Minibinder mutants against Marivivens acetolactate synthase

The target was acetolactate synthase from Marivivens.

Target sequence: MPSGLSVTLHEVIAEEGLTRFRFIAPAIADLDYADVSADIATLCETVAIPSLDEGVEQVVISLSAEIVPFGETAPEITQFFDPFVIEDGRCMWEPF

Starting binder sequence: SPRDARIRSLFEQIVAIFADKDNPQAEAAIAEIRSIIDKLLGGEISGREARKAAIRRVKENLAKLLALDISASEFQEILRKGKEIVRLLKQ

Computed backbone of the complex, before any changes:
């Protein structure tokens, strides 16, 4: 990873045109979003893009210091999320 | 104005998606967007560069909402309405 961060993919949630790639990275507990934003974009390009089913146009990449079940609120656990729109096989960060 | 009313209506429809989710990250992003929209529409942000920066902040906070644990249909709704809000703010 650009920051040297070690990450593990622990869950992929595929839902009509949107796929979420959920990673665990314990070291982010002491980091800010700015420290890992490039890593998140890299995960989209290197892990998500090769893994997408045909027709998926939206991706969310999440990093969590610990496992948090989807939909649960865990304010004490560091998590960072970025959405991407897939265009021409690339992850476009600015959906707006 | 009709433009301002449309912006606020679209924003409140996005807020409604999160009304019963009880998510602090959503609440924080919504509060930030509301604050910026109030200032932009109230004329409290003057100058082309300051307005561009404010709109960028709105975009950033809308993206935070997109990334939360929501359904695909909710994602599409926020995406569509957020794009229209940004378009109207730039007018």
């Amino acid at each position: 990873m650009p920051s040297g961060l070690s990450v593990t993919l622990h869950e992929v949630i595929a839902e009509e045109g949107l796929t979420r790639f959920r990673f665990i990275a314990p070291a982010i507990a002491d980091l800010d979003y700015a420290d890992v934003s490039a890593d998140i974009a890299t995960l989209c390009e290197t892990v998500a893009i090769p893994s997408l089913d045909e027709g998926v146009e939206q991706v969310v990449i999440s990093l969590s210091a610990e496992i948090v079940p989807f939909g649960e609120t865990a304010p004490e656990i560091t998590q960072f999320f970025d959405p991407f729109v897939i265009e021409d096989g690339r992850c476009m960060w600015e959906p707006f | 104005s009709p433009r301002d009313a449309r912006i606020r209506s679209l924003f409140e429809q996005i807020v409604a998606i999160f009304a019963d989710k009880d998510n602090p990250q959503a609440e924080a992003a919504i509060a930030e967007i509301r604050s910026i929209i109030d200032k932009l529409l109230g004329g409290e942000i003057s100058g082309r560069e300051a307005r561009k920066a404010a709109i960028r902040r709105v975009k950033e906070n809308l993206a935070k909402l997109l990334a939360l644990d929501i359904s695909a249909s909710e994602f599409q709704e926020i995406l569509r309405k957020g794009k229209e809000i940004v378009r109207l703010l730039k007018q």

No experiment stands behind the structures or binding outcomes given here; all were computed predictions.

Mutant Asp22Asn + Phe75Tyr was predicted to behave as a better binder than the starting design. On binder helix 4, Phe75 had rested against target Leu18, Gln58 and Pro83. Tyrosine kept the first two contacts and added a hydrogen bond to Gln58, plausibly because a ring with a hydroxyl suits this partly polar patch. Binder loop residue 22 only grazed target Thr73 in either form. Elsewhere, binder Glu60 and Leu68 picked up target Trp93 and Phe81 respectively, while binder Ala72 lost target Leu18. Neither swap was tested alone, and the pair became the baseline.

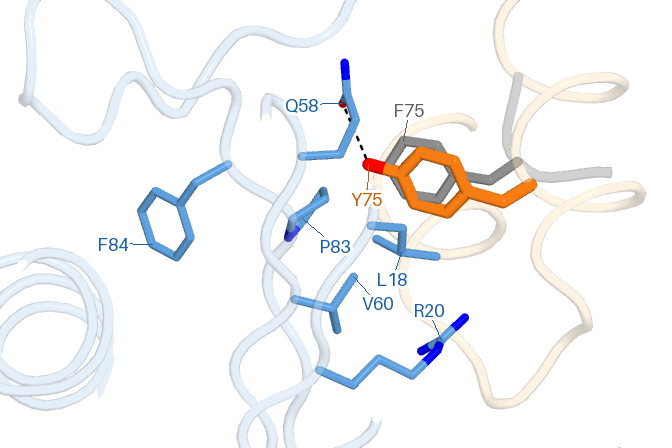
Binder Phe75Tyr near target Leu18, Gln58 and Pro83, with the old side chain gray, the new one orange and target residues blue. Throughout, dashed lines are the polar contacts of just the one model drawn; the discussion ignores those that don't recur across predictions.

For Leu66Phe, the computed verdict was strongly detrimental. Binder Leu66, on helix 3, had nestled against target Pro83, Pro95 and Phe96, and the mutant could not be placed reliably on the target. The patch is hydrophobic, but a rigid aromatic ring was probably too bulky for it. The baseline stood.

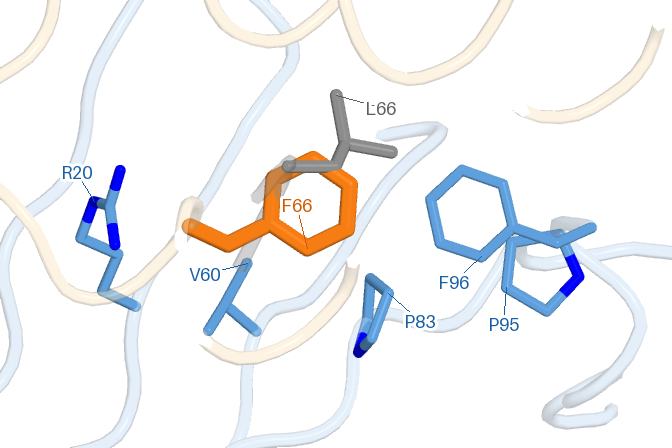
Binder Leu66Phe with target Pro83, Pro95 and Phe96.

Ala67Glu + Gln76Met was modelled as a far looser binder than the baseline and was dropped. Binder Ala67, at the end of helix 3, had lain against target Phe81, Asp82 and Pro83, with a backbone hydrogen bond to target Arg20, while binder Gln76 only brushed target Gln58. No dependable complex emerged. Crowding and repulsion between the new glutamate and target Asp82 were plausible causes, although the methionine may have contributed.

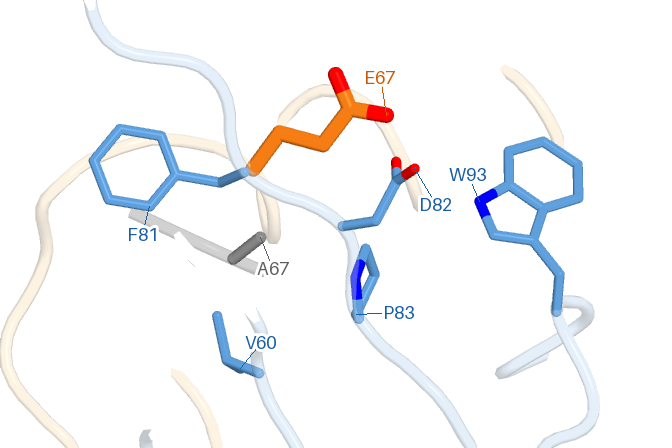
Binder Ala67Glu with target Phe81, Asp82 and Pro83.

Gln76Val was modelled next, and it appeared to leave binding about the same. This helix 4 position lost its faint contact with target Gln58, and binder Glu60 came away from target Trp93. Neither contact seemed important to this baseline, which was retained.

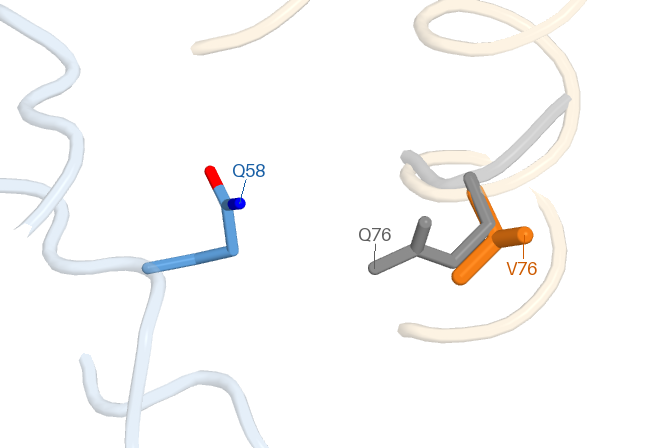
Binder Gln76Val with target Gln58.

Asn23Thr + Ala67Tyr rendered predicted binding much weaker and was not kept. Binder loop residue Asn23 had only skimmed target Thr73, whereas binder Ala67 sat closely against target Phe81, Asp82 and Pro83. The mutant had no trustworthy binding arrangement. A tyrosine ring probably could not fit where a methyl group had been, though the two swaps were not separated.

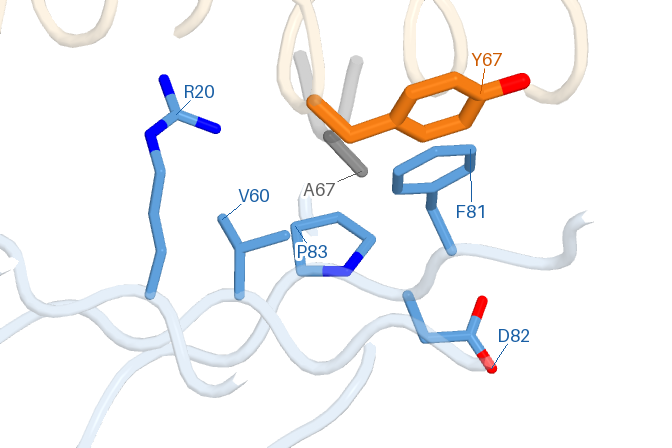
Binder Ala67Tyr with target Arg20, Phe81, Asp82 and Pro83.

Mutant Pro24Tyr + Leu68Glu behaved as a compromised binder in the prediction. On binder helix 2, Tyr24 made fuller contact with target Thr73 and Pro75 than proline had. In the loop after helix 3, binder Glu68 kept the backbone hydrogen bond to target Arg20 but lost leucine's contact with target Phe81, whose nonpolar ring is presumably a poor partner for a carboxylate. Binder Ala72 regained target Leu18, and binder Glu60 lost target Trp93. Both swaps were discarded.

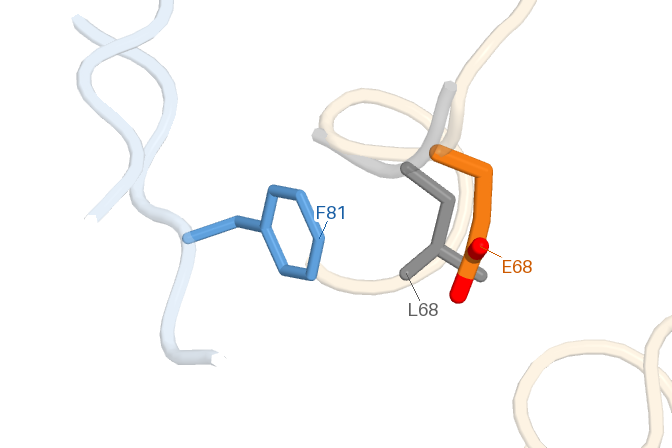
Binder Leu68Glu with target Phe81.

The predicted verdict on Asn22Glu + Leu68Val was detrimental, so the baseline held. Binder residue 22 still hardly reached target Thr73. Binder Val68 preserved the backbone bond to target Arg20 but no longer met target Phe81, suggesting that reach mattered as well as hydrophobicity. Binder Ala63 gained target Pro95, while binder Ala67 slipped off target Pro83.

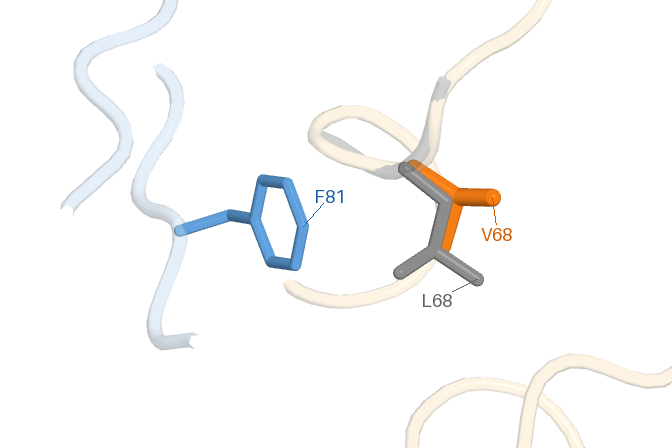
Binder Leu68Val with target Phe81.

Leu66Ile was predicted to bind more tightly than the baseline and replaced it. Isoleucine stayed against target Pro83 and Phe96 but gave up target Pro95, so the contacts alone did not explain the gain. Its branching may have fitted the patch better without adding the bulk of phenylalanine.

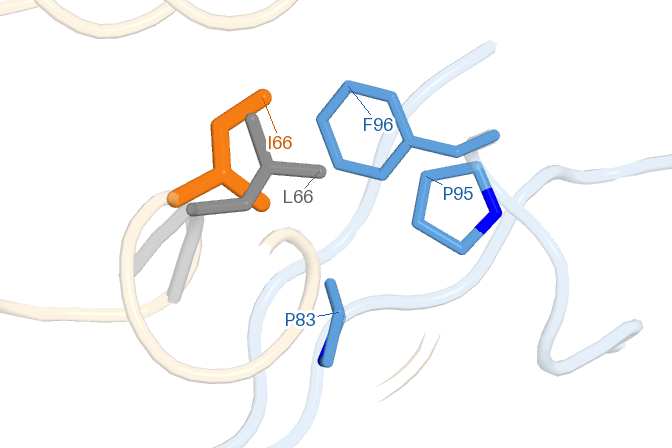
Binder Leu66Ile with target Pro83, Pro95 and Phe96.

When Ala67Val + Tyr75Glu was modelled, it appeared to impair binding severely, and no reliable placement was found. Valine added bulk where binder Ala67 had met target Phe81, Asp82 and Pro83. Glutamate replaced the ring that had covered target Leu18 and Gln58 with a charge. Either could have done the damage, and neither was kept.

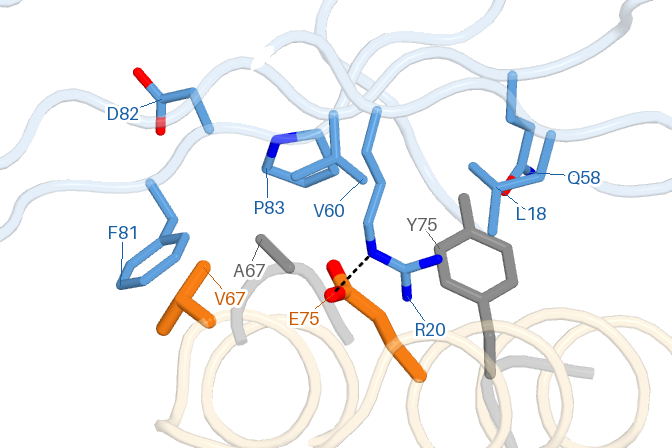
Binder Ala67Val + Tyr75Glu with target Leu18, Gln58, Phe81, Asp82 and Pro83.

Asn23Asp + Ile78Val made the binder more potent in the prediction, and this mutant became the baseline. Before and after, binder loop residue 23 lay just within reach of target Thr73, and residue 78 on binder helix 4 only grazed target Phe96. The contacts did not reveal why an added negative charge and a smaller side chain helped in combination.

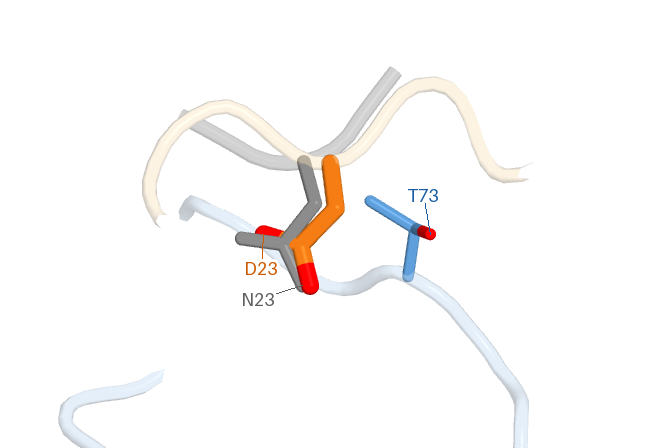
Binder Asn23Asp with target Thr73.

Mutant Ala16Gly behaved as the baseline's equal in the model and was not adopted. This helix 1 position had no persistent target contact with or without its methyl group. A new contact between binder Ala67 and target Val60 brought no evident benefit.

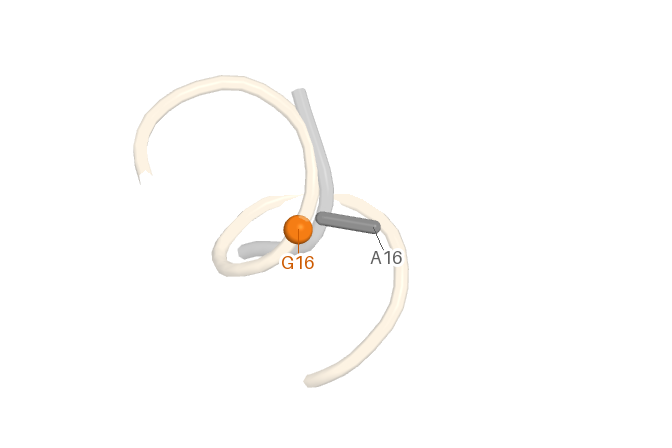
Binder Ala16Gly, with no target residue near enough to draw.

For Ala28Lys + Ala53Val, the computed effect was inconsequential. Neither position, on binder helices 2 and 3 respectively, engaged the target steadily before or after. Binder Gln25 settled against target Phe81, but the baseline was retained.

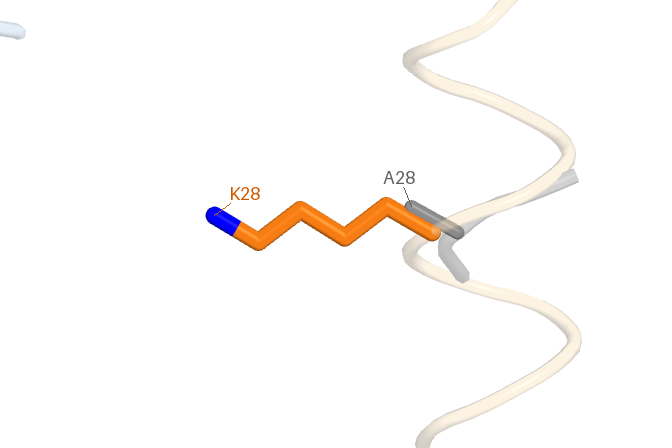
Binder Ala28Lys, with no target residue in drawing range.

Gln25Trp + Ile70Met came out as likely looser than the baseline in the prediction. On binder helix 2, Gln25 had hydrogen-bonded to the backbone of target Gln79; tryptophan instead spread across target Pro75, Gln79 and Phe81. Binder loop residue 70 kept its backbone bond to target Arg20, but neighboring binder Asp69 lost its salt bridge to that arginine. The hydrogen bond to target Gln58 passed from binder Gln76 to Tyr75. The added packing apparently did not repay the polar losses, and the pair was dropped.

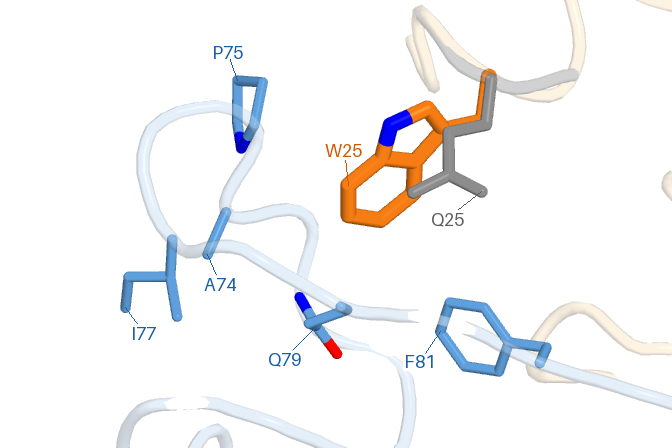
Binder Gln25Trp with target Pro75, Gln79 and Phe81.

Modelling Glu32Gln + Val58Ile suggested that binding was essentially unaffected. Removing a charge on binder helix 2 and enlarging a side chain on helix 3 involved no lasting target contacts, old or new. Neither swap was carried forward.

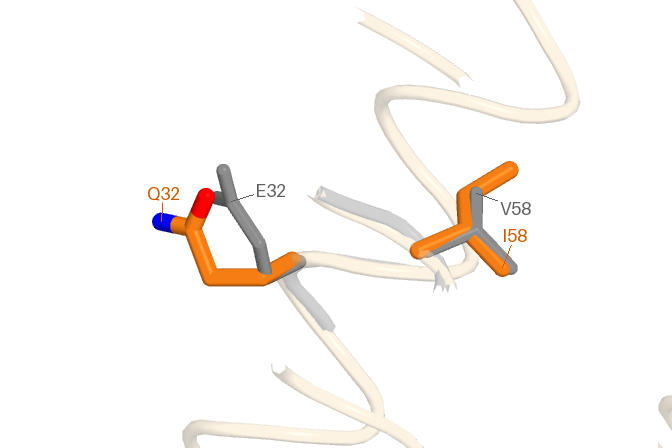
Binder Glu32Gln + Val58Ile, with no target residue near enough to draw.

Val58Ile alone left predicted binding neither stronger nor weaker. The larger side chain again found no stable partner on the target, and the baseline kept its valine.

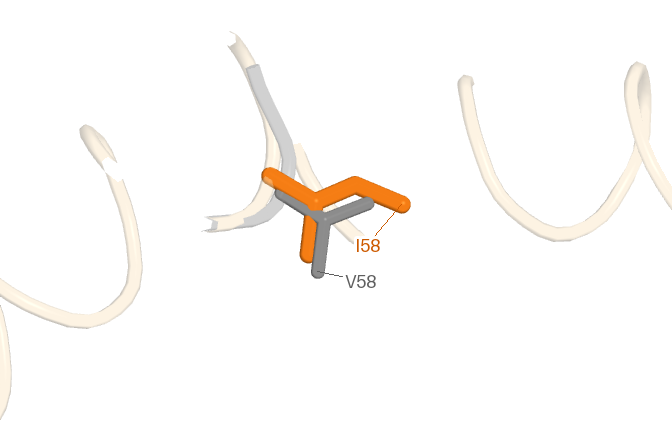
Binder Val58Ile, with no target residue in drawing range.

Mutant Leu62Tyr + Ala67Arg was predicted to be a badly compromised binder and was rejected. On binder helix 3, Leu62 had leaned on target Phe96, and Ala67 on target Phe81, Asp82 and Pro83. No convincing complex was obtained. Arginine could in principle pair with target Asp82, but its size probably outweighed that, and the tyrosine may have added crowding.

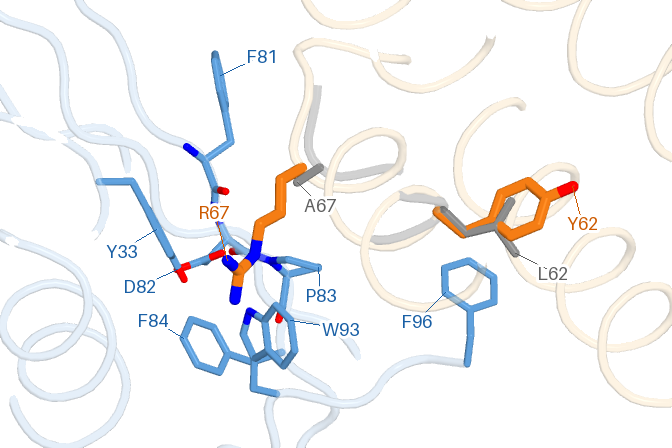
Binder Leu62Tyr + Ala67Arg laid onto the earlier design's pose, with target Phe81, Asp82, Pro83, Trp93 and Phe96.

The modelled verdict on Ala53Val alone was neutral, and the baseline stayed. The position still made no sustained target contact. Binder Tyr75 took over the hydrogen bond to target Gln58 from binder Gln76, suggesting that either partner could serve.

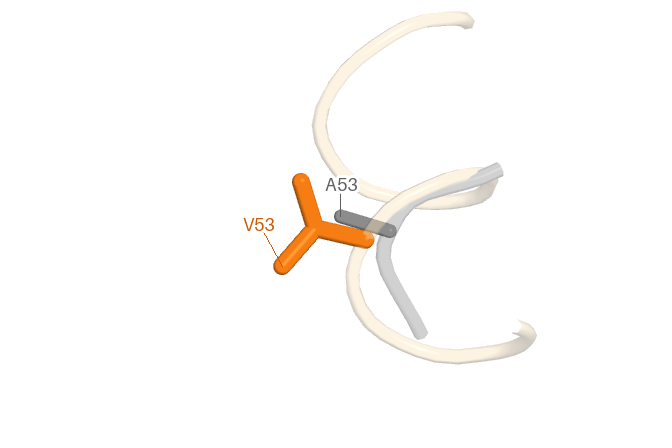
Binder Ala53Val, with no target residue near enough to draw.

Leu68Ala was computed to bind far more loosely than the baseline and was set aside. The backbone bond to target Arg20 survived, but contact with target Phe81 vanished. Binder Pro24 also left target Pro75, and binder Gln25 lost its bond to target Gln79, although binder Asn22 gained a backbone bond to target Thr73. This single swap isolated the value of the leucine side chain, which may also have helped seat helix 2.

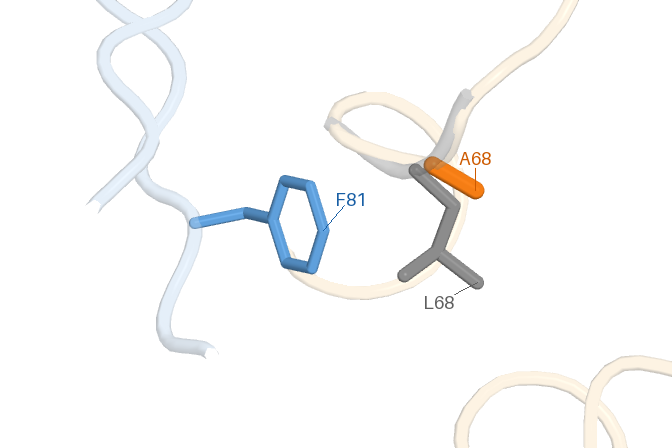
Binder Leu68Ala with target Phe81.

Ile66Met + Gln76Arg, once modelled, appeared to impair binding greatly and was not kept. Methionine touched target Pro95 as well as Pro83 and Phe96. Arginine exchanged glutamine's hydrogen bond to target Gln58 for one to the backbone of target Glu16, while binder Tyr75 bonded to target Gln58 and reached target Val60. These contacts did not account for the loss; the cost of ordering two long, flexible side chains was one possibility.

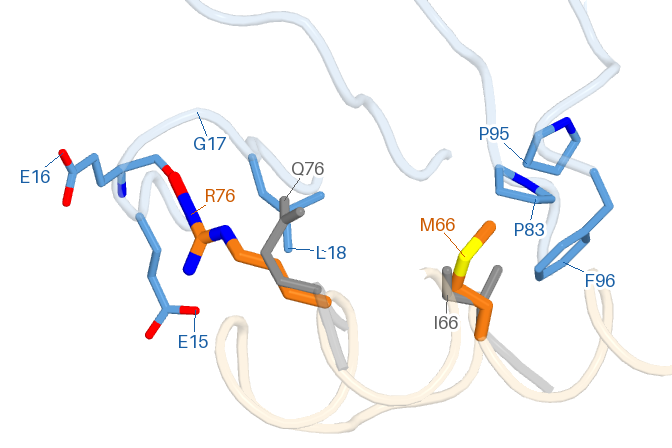
Binder Ile66Met + Gln76Arg with target Glu16, Pro83, Pro95 and Phe96.

The best design overall carried Asp22Asn + Asn23Asp + Leu66Ile + Phe75Tyr + Ile78Val. It was predicted to bind far better than the start, with a confidently modelled interface.

Final binder sequence: SPRDARIRSLFEQIVAIFADKNDPQAEAAIAEIRSIIDKLLGGEISGREARKAAIRRVKENLAKLIALDISASEYQEVLRKGKEIVRLLKQ

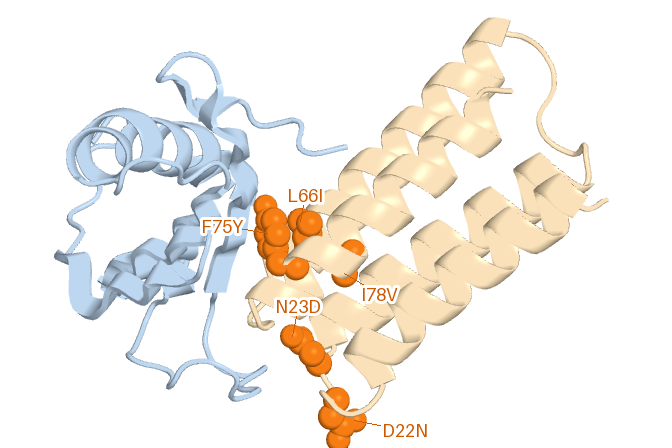
The whole final complex, with the target pale blue, the binder pale orange and side chains that differ from the start as orange spheres.

Against this target, the predictions favored an interface built around the end of binder helix 3 and the following loop. Binder position 66 did best with isoleucine against target Pro83 and Phe96, supported by binder Lys59, Leu62, Ala63 and Leu79 around the same patch. Binder position 67 appeared to need a side chain as small as alanine: every larger replacement fared far worse, although each came with a second swap. Binder position 68 favored leucine, the only residue tried there that reached target Phe81. The backbone of binder residues 67, 68 and 70 held target Arg20, and binder Asp69, which was never varied, formed salt bridges with target Arg20 and Arg22.

On binder helix 4, the favored designs placed Tyr75 against target Leu18 and Gln58, with Tyr75 or Gln76 available to hydrogen-bond to the latter. The predictions argued against an aromatic ring at binder position 66, extra bulk at 67, and short or acidic side chains at 68. Mutants changed only at positions away from the target made little difference, and added contacts from larger side chains did not by themselves bring better predicted binding.